# Replacements in a nanobody against a Chloroflexota monooxygenase

The target is antibiotic biosynthesis monooxygenase from a Chloroflexota bacterium.

Target sequence: MKSSVAEGLYMAEHASIVRLTRFQPASGKRDELIRRLVDGAEGIRELEGCFGAQICTVRENPDVIVAISRWASQAAVDNFLRTTEAQRAEVAKLTATPPSVEHLISAT

Starting nanobody, numbered sequentially along the chain: QVQLQESGGGLVQAGGSLRLSCAASGSTVSDYNMGWYRQAPGKQRELLASIFPDGDTNYADSVKDRFTISRDNAKNTVYLQINSLKPEDTAVYYCNSYDGVSGDWPVDYWGQGTQVTVSS

Predicted starting complex, target first:
Amino acid sequence: MKSSVAEGLYMAEHASIVRLTRFQPASGKRDELIRRLVDGAEGIRELEGCFGAQICTVRENPDVIVAISRWASQAAVDNFLRTTEAQRAEVAKLTATPPSVEHLISAT
Amino acid sequence: QVQLQESGGGLVQAGGSLRLSCAASGSTVSDYNMGWYRQAPGKQRELLASIFPDGDTNYADSVKDRFTISRDNAKNTVYLQINSLKPEDTAVYYCNSYDGVSGDWPVDYWGQGTQVTVSS
Repeated sequence: MKSSVAEGLYMAEHASIVRLTRFQPASGKRDELIRRLVDGAEGIRELEGCFGAQICTVRENPDVIVAISRWASQAAVDNFLRTTEAQRAEVAKLTATPPSVEHLISAT
Repeated sequence: QVQLQESGGGLVQAGGSLRLSCAASGSTVSDYNMGWYRQAPGKQRELLASIFPDGDTNYADSVKDRFTISRDNAKNTVYLQINSLKPEDTAVYYCNSYDGVSGDWPVDYWGQGTQVTVSS
């Protein structure tokens, strides 16, 4: 059915870990927070073991920003956390509440 | 187990001042993002001020001229100086700490709160 390229795309999309972070911007910091998160996502996509990163707003609650990233392994997530600590510290300064973080494991 | 204990609240006349304290145990306050929040009855909890490990601070626009957050590492304590108090500042004030910068999971802790009541 599919070529080896198509099978490679399927395998790459089957992430072991999806990291989901919810942010509420501090007053007056929404645009800066989005900009930094989008810039961060661009850098994250270059990391080994990253299958994608996306910054979303929530249609039903526009004050909430959601960062979604997809990872091959816990080792890939650990490397992301270690190498981005300073950038994430600066992002946290733009929030009104502690960001919430979930690591989602495929149910299949 | 991080524990946070707020103190320093009470009844004060409008125009007065209080210094709120947040004593921490089980963690070092200079390693965490520390914040002061307040919540009046029927309202959502509101971030007032933050102090970060590198010493940077942020304030809500509504209080930045009247409130000052500070940290005493030797006492493992964070303070909120609240000046020129108005009846609208009446609320329970909460201290929070979290490590949203280095860990896989955010570990956040809240104190039980201290009541500030400002009489007109």

All structures and effects on binding are computed rather than measured, and may be mistaken.

## Asparagine in place of Val101

With asparagine in place of Val101 in CDR3, predicted binding moves neither up nor down. The valine touches target Ala89 and hydrogen-bonds through its backbone to Arg88, whereas the asparagine rests against target Glu85. Binder Trp105 gains packing as Pro106 loses it, so the changes may cancel. The starting design remains the template, the best design so far, from which each candidate is made.

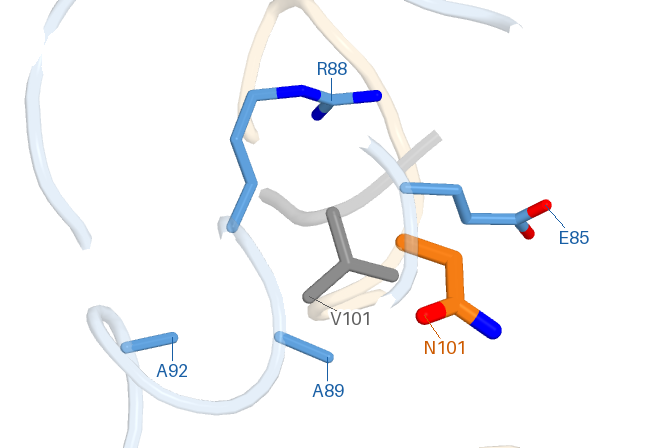
Asparagine (new, orange) in place of Val101 (old, gray), with target Glu85, Arg88 and Ala89 in blue. Only one of the repeated predictions is pictured each time, with dashes for its possible hydrogen bonds; some don't hold up in repeat predictions, and the text doesn't count them.

## Serine in place of Asp104

Predicted affinity with serine in place of Asp104 is essentially unaltered. This CDR3 aspartate hydrogen-bonds to target Gln74 and touches Leu81, but lies near the negative Asp78. Serine makes no lasting contact. Relief of repulsion, together with new contacts from binder Ser102 and Trp105, may offset the loss. The template keeps Asp104.

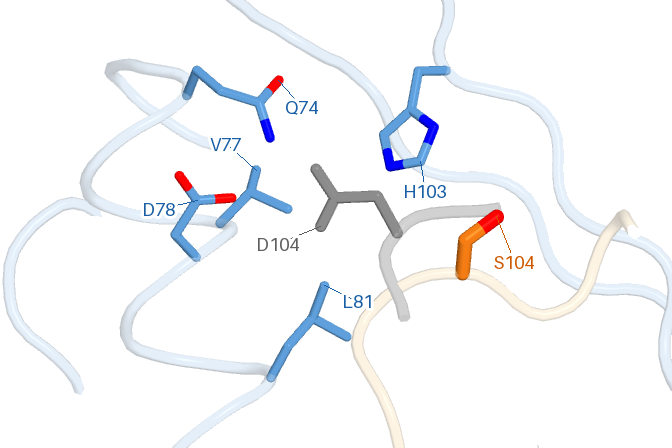
Serine in place of Asp104, with target Gln74, Asp78 and Leu81.

## Glutamate in place of Phe52

Compared with the template, the candidate carrying glutamate in place of Phe52 shows a large loss of predicted affinity. The CDR2 phenylalanine lies against target Lys93, and the variant cannot be placed reliably. Although glutamate could pair with lysine, charge appears to be no substitute for the ring's packing.

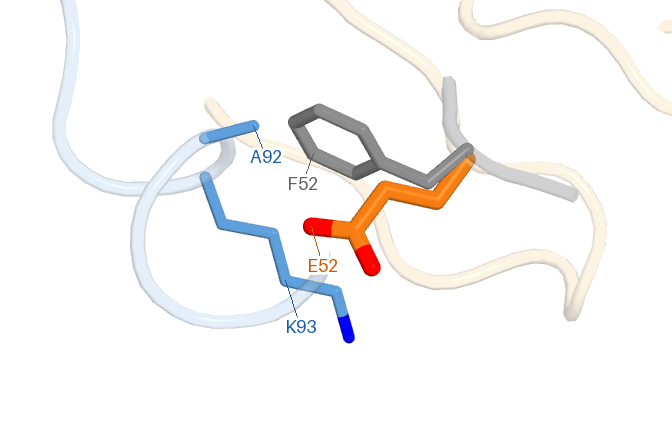
Glutamate in place of Phe52, overlaid on the template's pose, with target Ala92 and Lys93.

## Tryptophan in place of Tyr98

Modelled binding moves upward with tryptophan in place of Tyr98 in CDR3. The tyrosine sits against target Pro98 and Pro99; tryptophan keeps both and also reaches Ala92. Aromatic faces pack well against proline, and the larger indole probably covers more of this nonpolar patch. This candidate becomes the template.

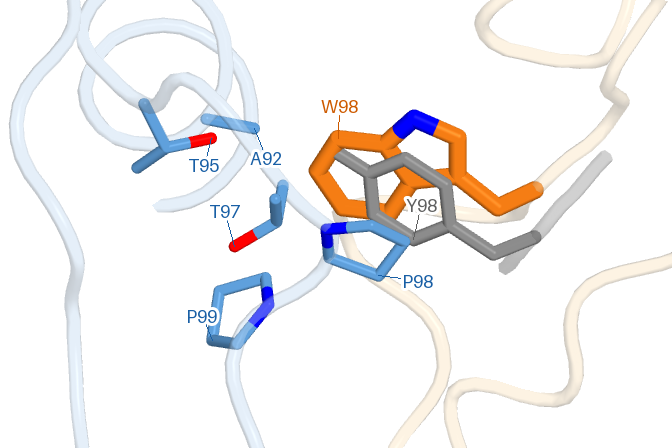
Tryptophan in place of Tyr98, with target Ala92, Pro98 and Pro99.

## Isoleucine in place of Trp98

Computed affinity with isoleucine in place of Trp98 is severely compromised. No dependable binding arrangement emerges. Isoleucine is hydrophobic, but its short, branched side chain presumably cannot span target Ala92, Pro98 and Pro99 as the flat indole does.

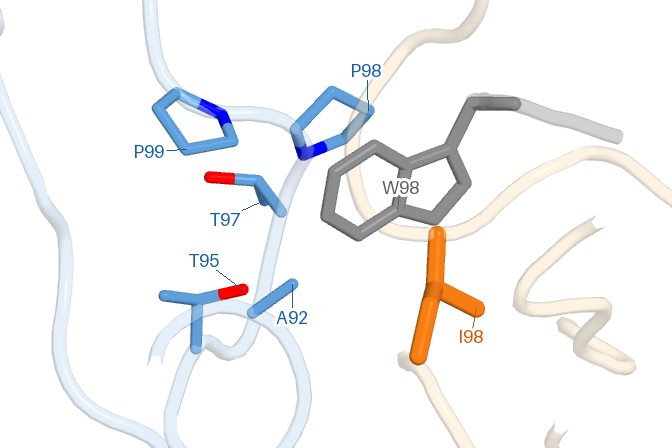
Isoleucine in place of Trp98, overlaid on the template's pose, with target Ala92, Pro98 and Pro99.

## Phenylalanine in place of Trp105

Relative to the template, the candidate with phenylalanine in place of Trp105 shows a gain in predicted affinity. This CDR3 tryptophan has no persistent contact in the template, whereas phenylalanine settles against target Val101. Binder Gly100 also gains a backbone hydrogen bond to target Arg88, and binder Pro106 reaches target Pro99. The smaller ring may let the whole loop seat better. The template now carries Trp98 and Phe105.

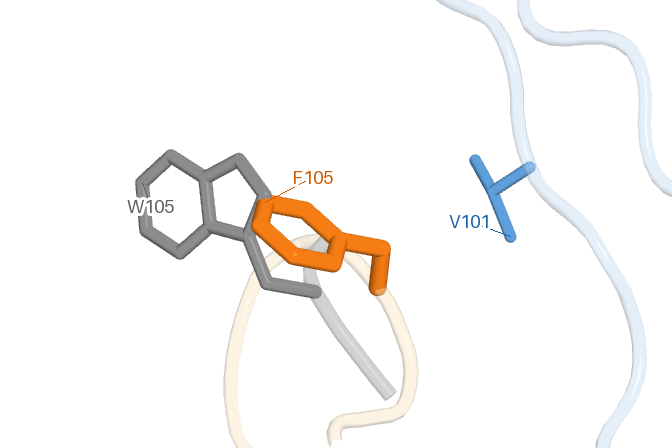
Phenylalanine in place of Trp105, with target Val101.

## Tyrosine in place of Asn33

Predicted binding moves downward with tyrosine in place of Asn33 in CDR1. The asparagine only grazes target Ala92, while tyrosine meets Ala92 and Lys93 and hydrogen-bonds to the Ala89 backbone. However, binder Asp56 loses its packing against Lys93, the Gly100 bond disappears, and binder Asp104 trades its backbone bond to target Arg19 for a salt bridge. The added bulk seems to cost more elsewhere than it gains locally.

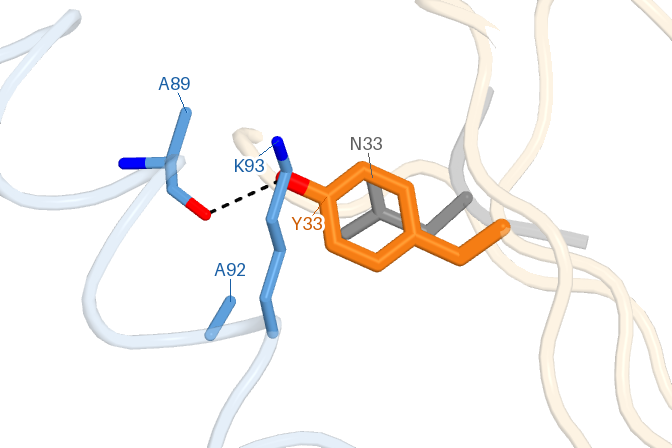
Tyrosine in place of Asn33, with target Ala89, Ala92 and Lys93.

## Lysine in place of Trp98

Expected affinity with lysine in place of Trp98 is greatly reduced, and the binder's position becomes uncertain. A flexible chain ending in a charge is probably a poor match for the nonpolar target surface of Ala92, Pro98 and Pro99 that the indole covers.

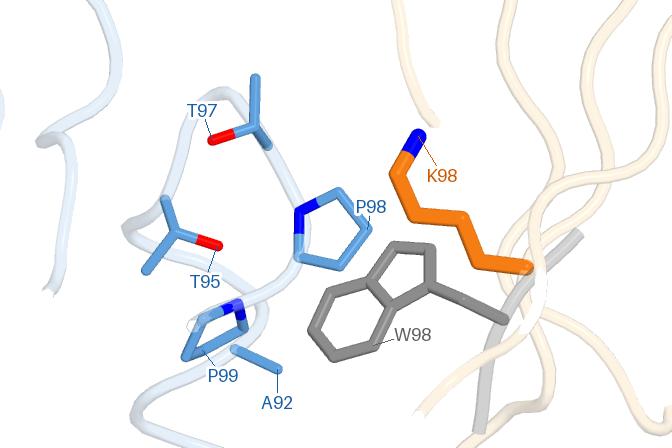
Lysine in place of Trp98, overlaid on the template's pose, with target Ala92, Pro98 and Pro99.

## Asparagine in place of Trp98

Against the template, the candidate with asparagine in place of Trp98 shows a large loss of modelled affinity. The small amide retains target Pro98 but misses Ala92 and Pro99. Binder Phe105 and Gly100 also lose their contacts, and new interactions from binder Asp104 do not compensate. This suggests that the indole also helps position the rest of CDR3.

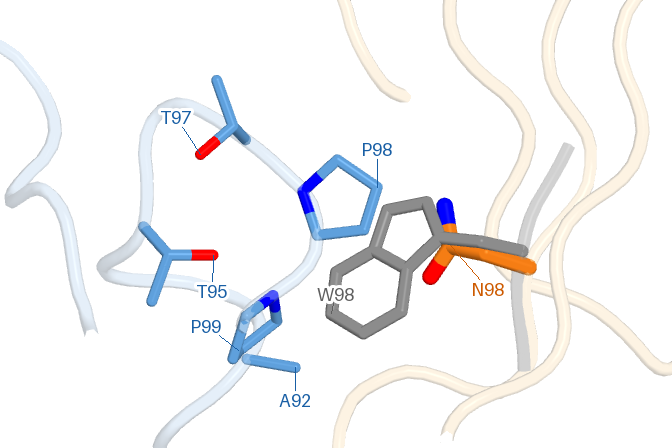
Asparagine in place of Trp98, with target Ala92, Pro98 and Pro99.

## Glutamate in place of Asp108

Computed binding stays about level with glutamate in place of Asp108 in CDR3. Both side chains lean on target Pro98, so extra length with the same charge appears to matter little. The template retains aspartate.

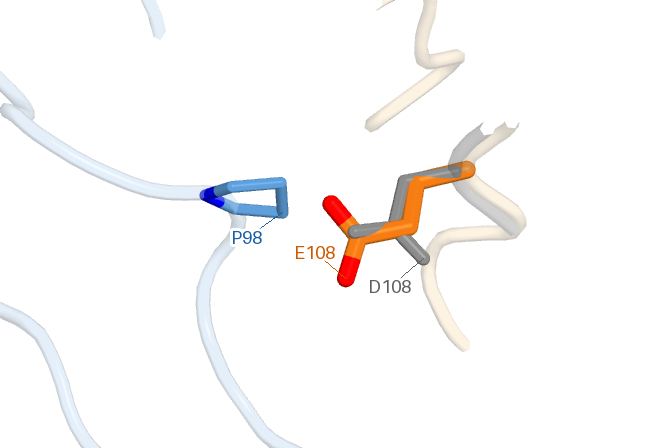
Glutamate in place of Asp108, with target Pro98.

## Isoleucine in place of Trp98, alongside Phe105

Predicted affinity with isoleucine in place of Trp98, now in the template containing Phe105, is again severely compromised. The packing against target Ala92, Pro98 and Pro99 gives way to an unreliable complex. Phe105 apparently cannot make up for the missing indole.

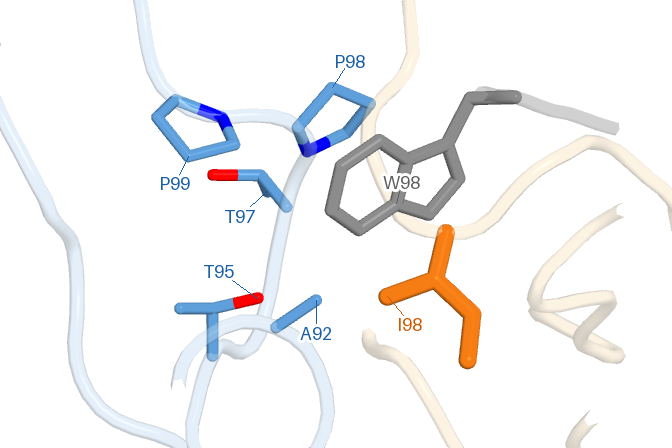
Isoleucine in place of Trp98, overlaid on the template's pose, with target Ala92, Pro98 and Pro99.

## Aspartate in place of Phe52

The candidate carrying aspartate in place of Phe52 shows far lower predicted affinity than the template and has no well-defined placement. As with glutamate, a carboxylate seems unable to replace a ring lying against target Lys93, particularly since binder Asp54 and Asp56 already pair with that lysine.

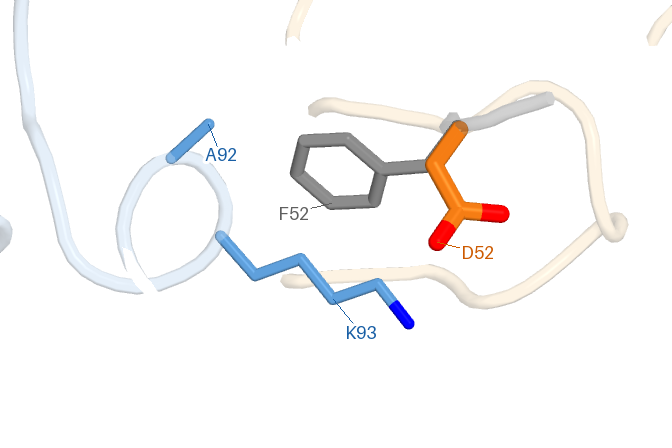
Aspartate in place of Phe52, overlaid on the template's pose, with target Ala92 and Lys93.

## Glycine in place of Asn96

Modelled binding falls sharply with glycine in place of Asn96, and no trustworthy complex results. The asparagine, at the base of CDR3, only brushes target Pro98, so its contacts do not explain the loss. Glycine may loosen the loop that presents Trp98.

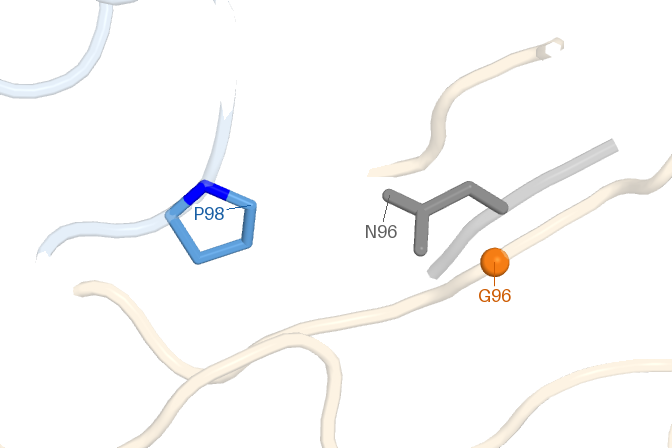
Glycine in place of Asn96, with target Pro98.

## Serine in place of Phe52

Computed affinity with serine in place of Phe52 is strongly impaired, leaving the binding arrangement unresolved. Serine is uncharged, so added negative charge cannot explain every loss at this position. Removal of the broad surface against target Lys93 is the likelier common cause.

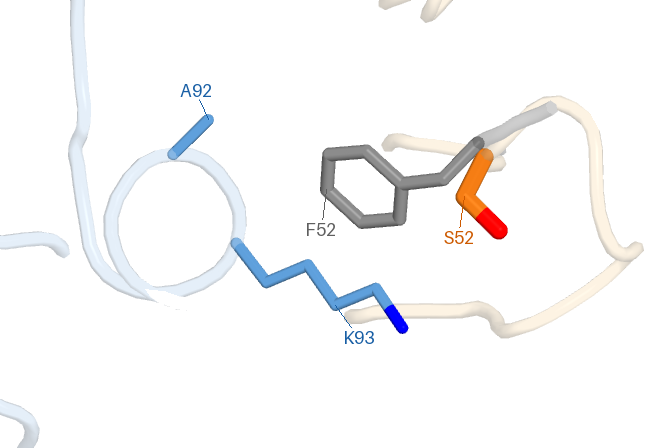
Serine in place of Phe52, overlaid on the template's pose, with target Ala92 and Lys93.

## Tyrosine in place of Asp56

Compared with the template, the candidate with tyrosine in place of Asp56 shows a loss of predicted affinity. This CDR2 aspartate both rests against target Lys93 and forms a salt bridge with it. Tyrosine preserves only the packing, which suggests that the charge pair matters here.

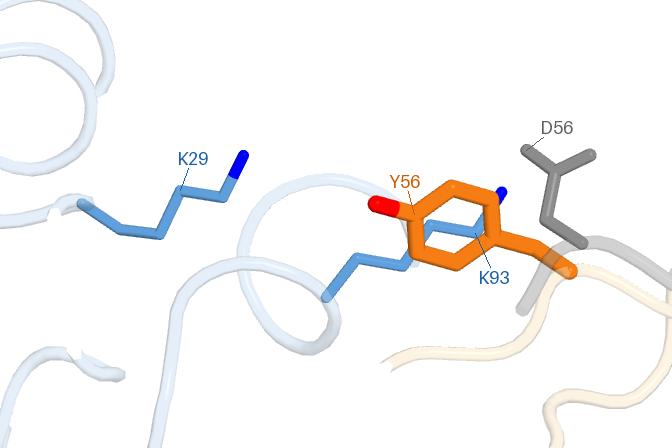
Tyrosine in place of Asp56, with target Lys29 and Lys93.

## Leucine in place of Phe52

Predicted binding drops steeply with leucine in place of Phe52, and the binder finds no convincing position. Leucine keeps the nonpolar character but is smaller and lacks a flat ring. The contact with target Lys93 therefore seems to depend on shape or aromaticity as well as hydrophobicity.

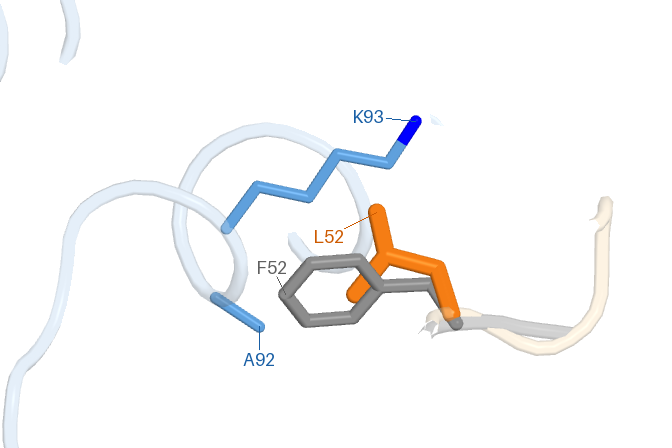
Leucine in place of Phe52, overlaid on the template's pose, with target Ala92 and Lys93.

## Arginine in place of Pro106

Expected affinity with arginine in place of Pro106 is compromised. The CDR3 proline nestles against target Pro99 and Val101, while arginine finds no stable partner. Binder Gly100 and Asp104 lose their backbone bonds to target Arg88 and Arg19, although binder Gly103 gains one to Arg19. Proline probably provides both packing and a restraint on loop shape.

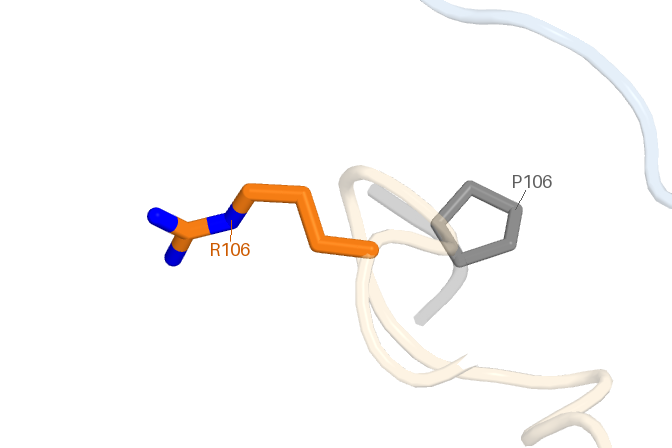
Arginine in place of Pro106, with the template overlaid on the new pose and no target residue near enough to draw.

## Tyrosine in place of Gly103

The candidate carrying tyrosine in place of Gly103 in CDR3 shows lower modelled affinity than the template. Glycine scarcely reaches target Leu81, whereas tyrosine contacts target Arg88, Ala92, Pro99 and Val101 and hydrogen-bonds to the Arg88 backbone. Yet binder Gly100 loses its bond, and binder Asp104 exchanges its hydrogen bonds to target Arg19 and Gln74 for a salt bridge with Arg19. Accommodating the ring probably displaces the loop.

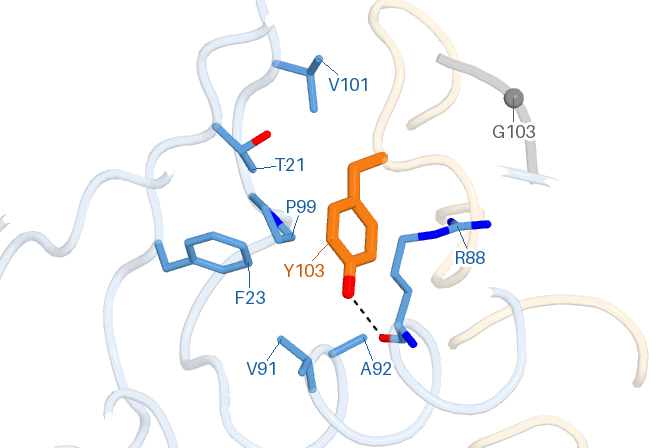
Tyrosine in place of Gly103, with the template overlaid on the new pose, beside target Arg88, Ala92, Pro99 and Val101.

## Final design

The best design carries tryptophan in place of Tyr98 and phenylalanine in place of Trp105. Its predicted binding is far better than that of the starting nanobody, and its interface is modelled with moderate confidence.

Final sequence: QVQLQESGGGLVQAGGSLRLSCAASGSTVSDYNMGWYRQAPGKQRELLASIFPDGDTNYADSVKDRFTISRDNAKNTVYLQINSLKPEDTAVYYCNSWDGVSGDFPVDYWGQGTQVTVSS

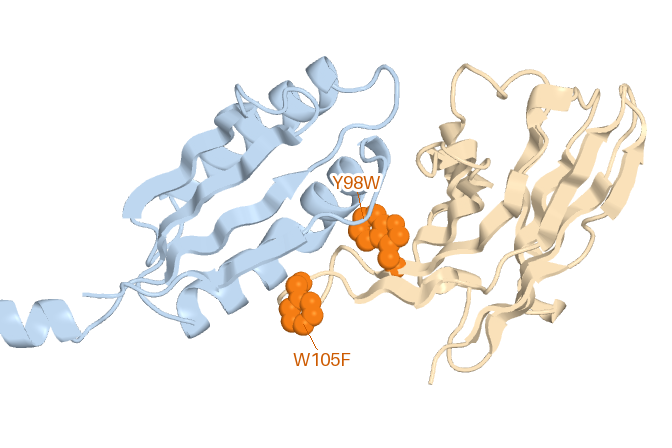
The final complex, with the target pale blue, the binder pale orange, and the Trp98 and Phe105 side chains as orange spheres.

## What the target wants from a binder

The predictions favor a broad aromatic side chain at binder position 98, with tryptophan the best of those tried, to cover target Ala92, Pro98 and Pro99. Binder Phe105 and Pro106 extend this nonpolar contact to target Val101. Around target Lys93, they favor phenylalanine at binder position 52 for packing and aspartate at 56 for a salt bridge. Binder Asp54 and Asn58 also engage that lysine, and framework Tyr37 and Leu47 meet target Ala96, though these positions are untested.

The predictions weigh most heavily against nonaromatic residues at binder positions 52 and 98 and glycine at 96. They also disfavor tyrosine at 33, 56 or 103 and arginine at 106, while tolerating asparagine at 101, serine at 104 and glutamate at 108 in the templates tried. Overall, they favor preserving the fit of CDR3, including its backbone hydrogen bonds to target Arg88 and Arg19, over bulky additions that gain local contacts at its expense.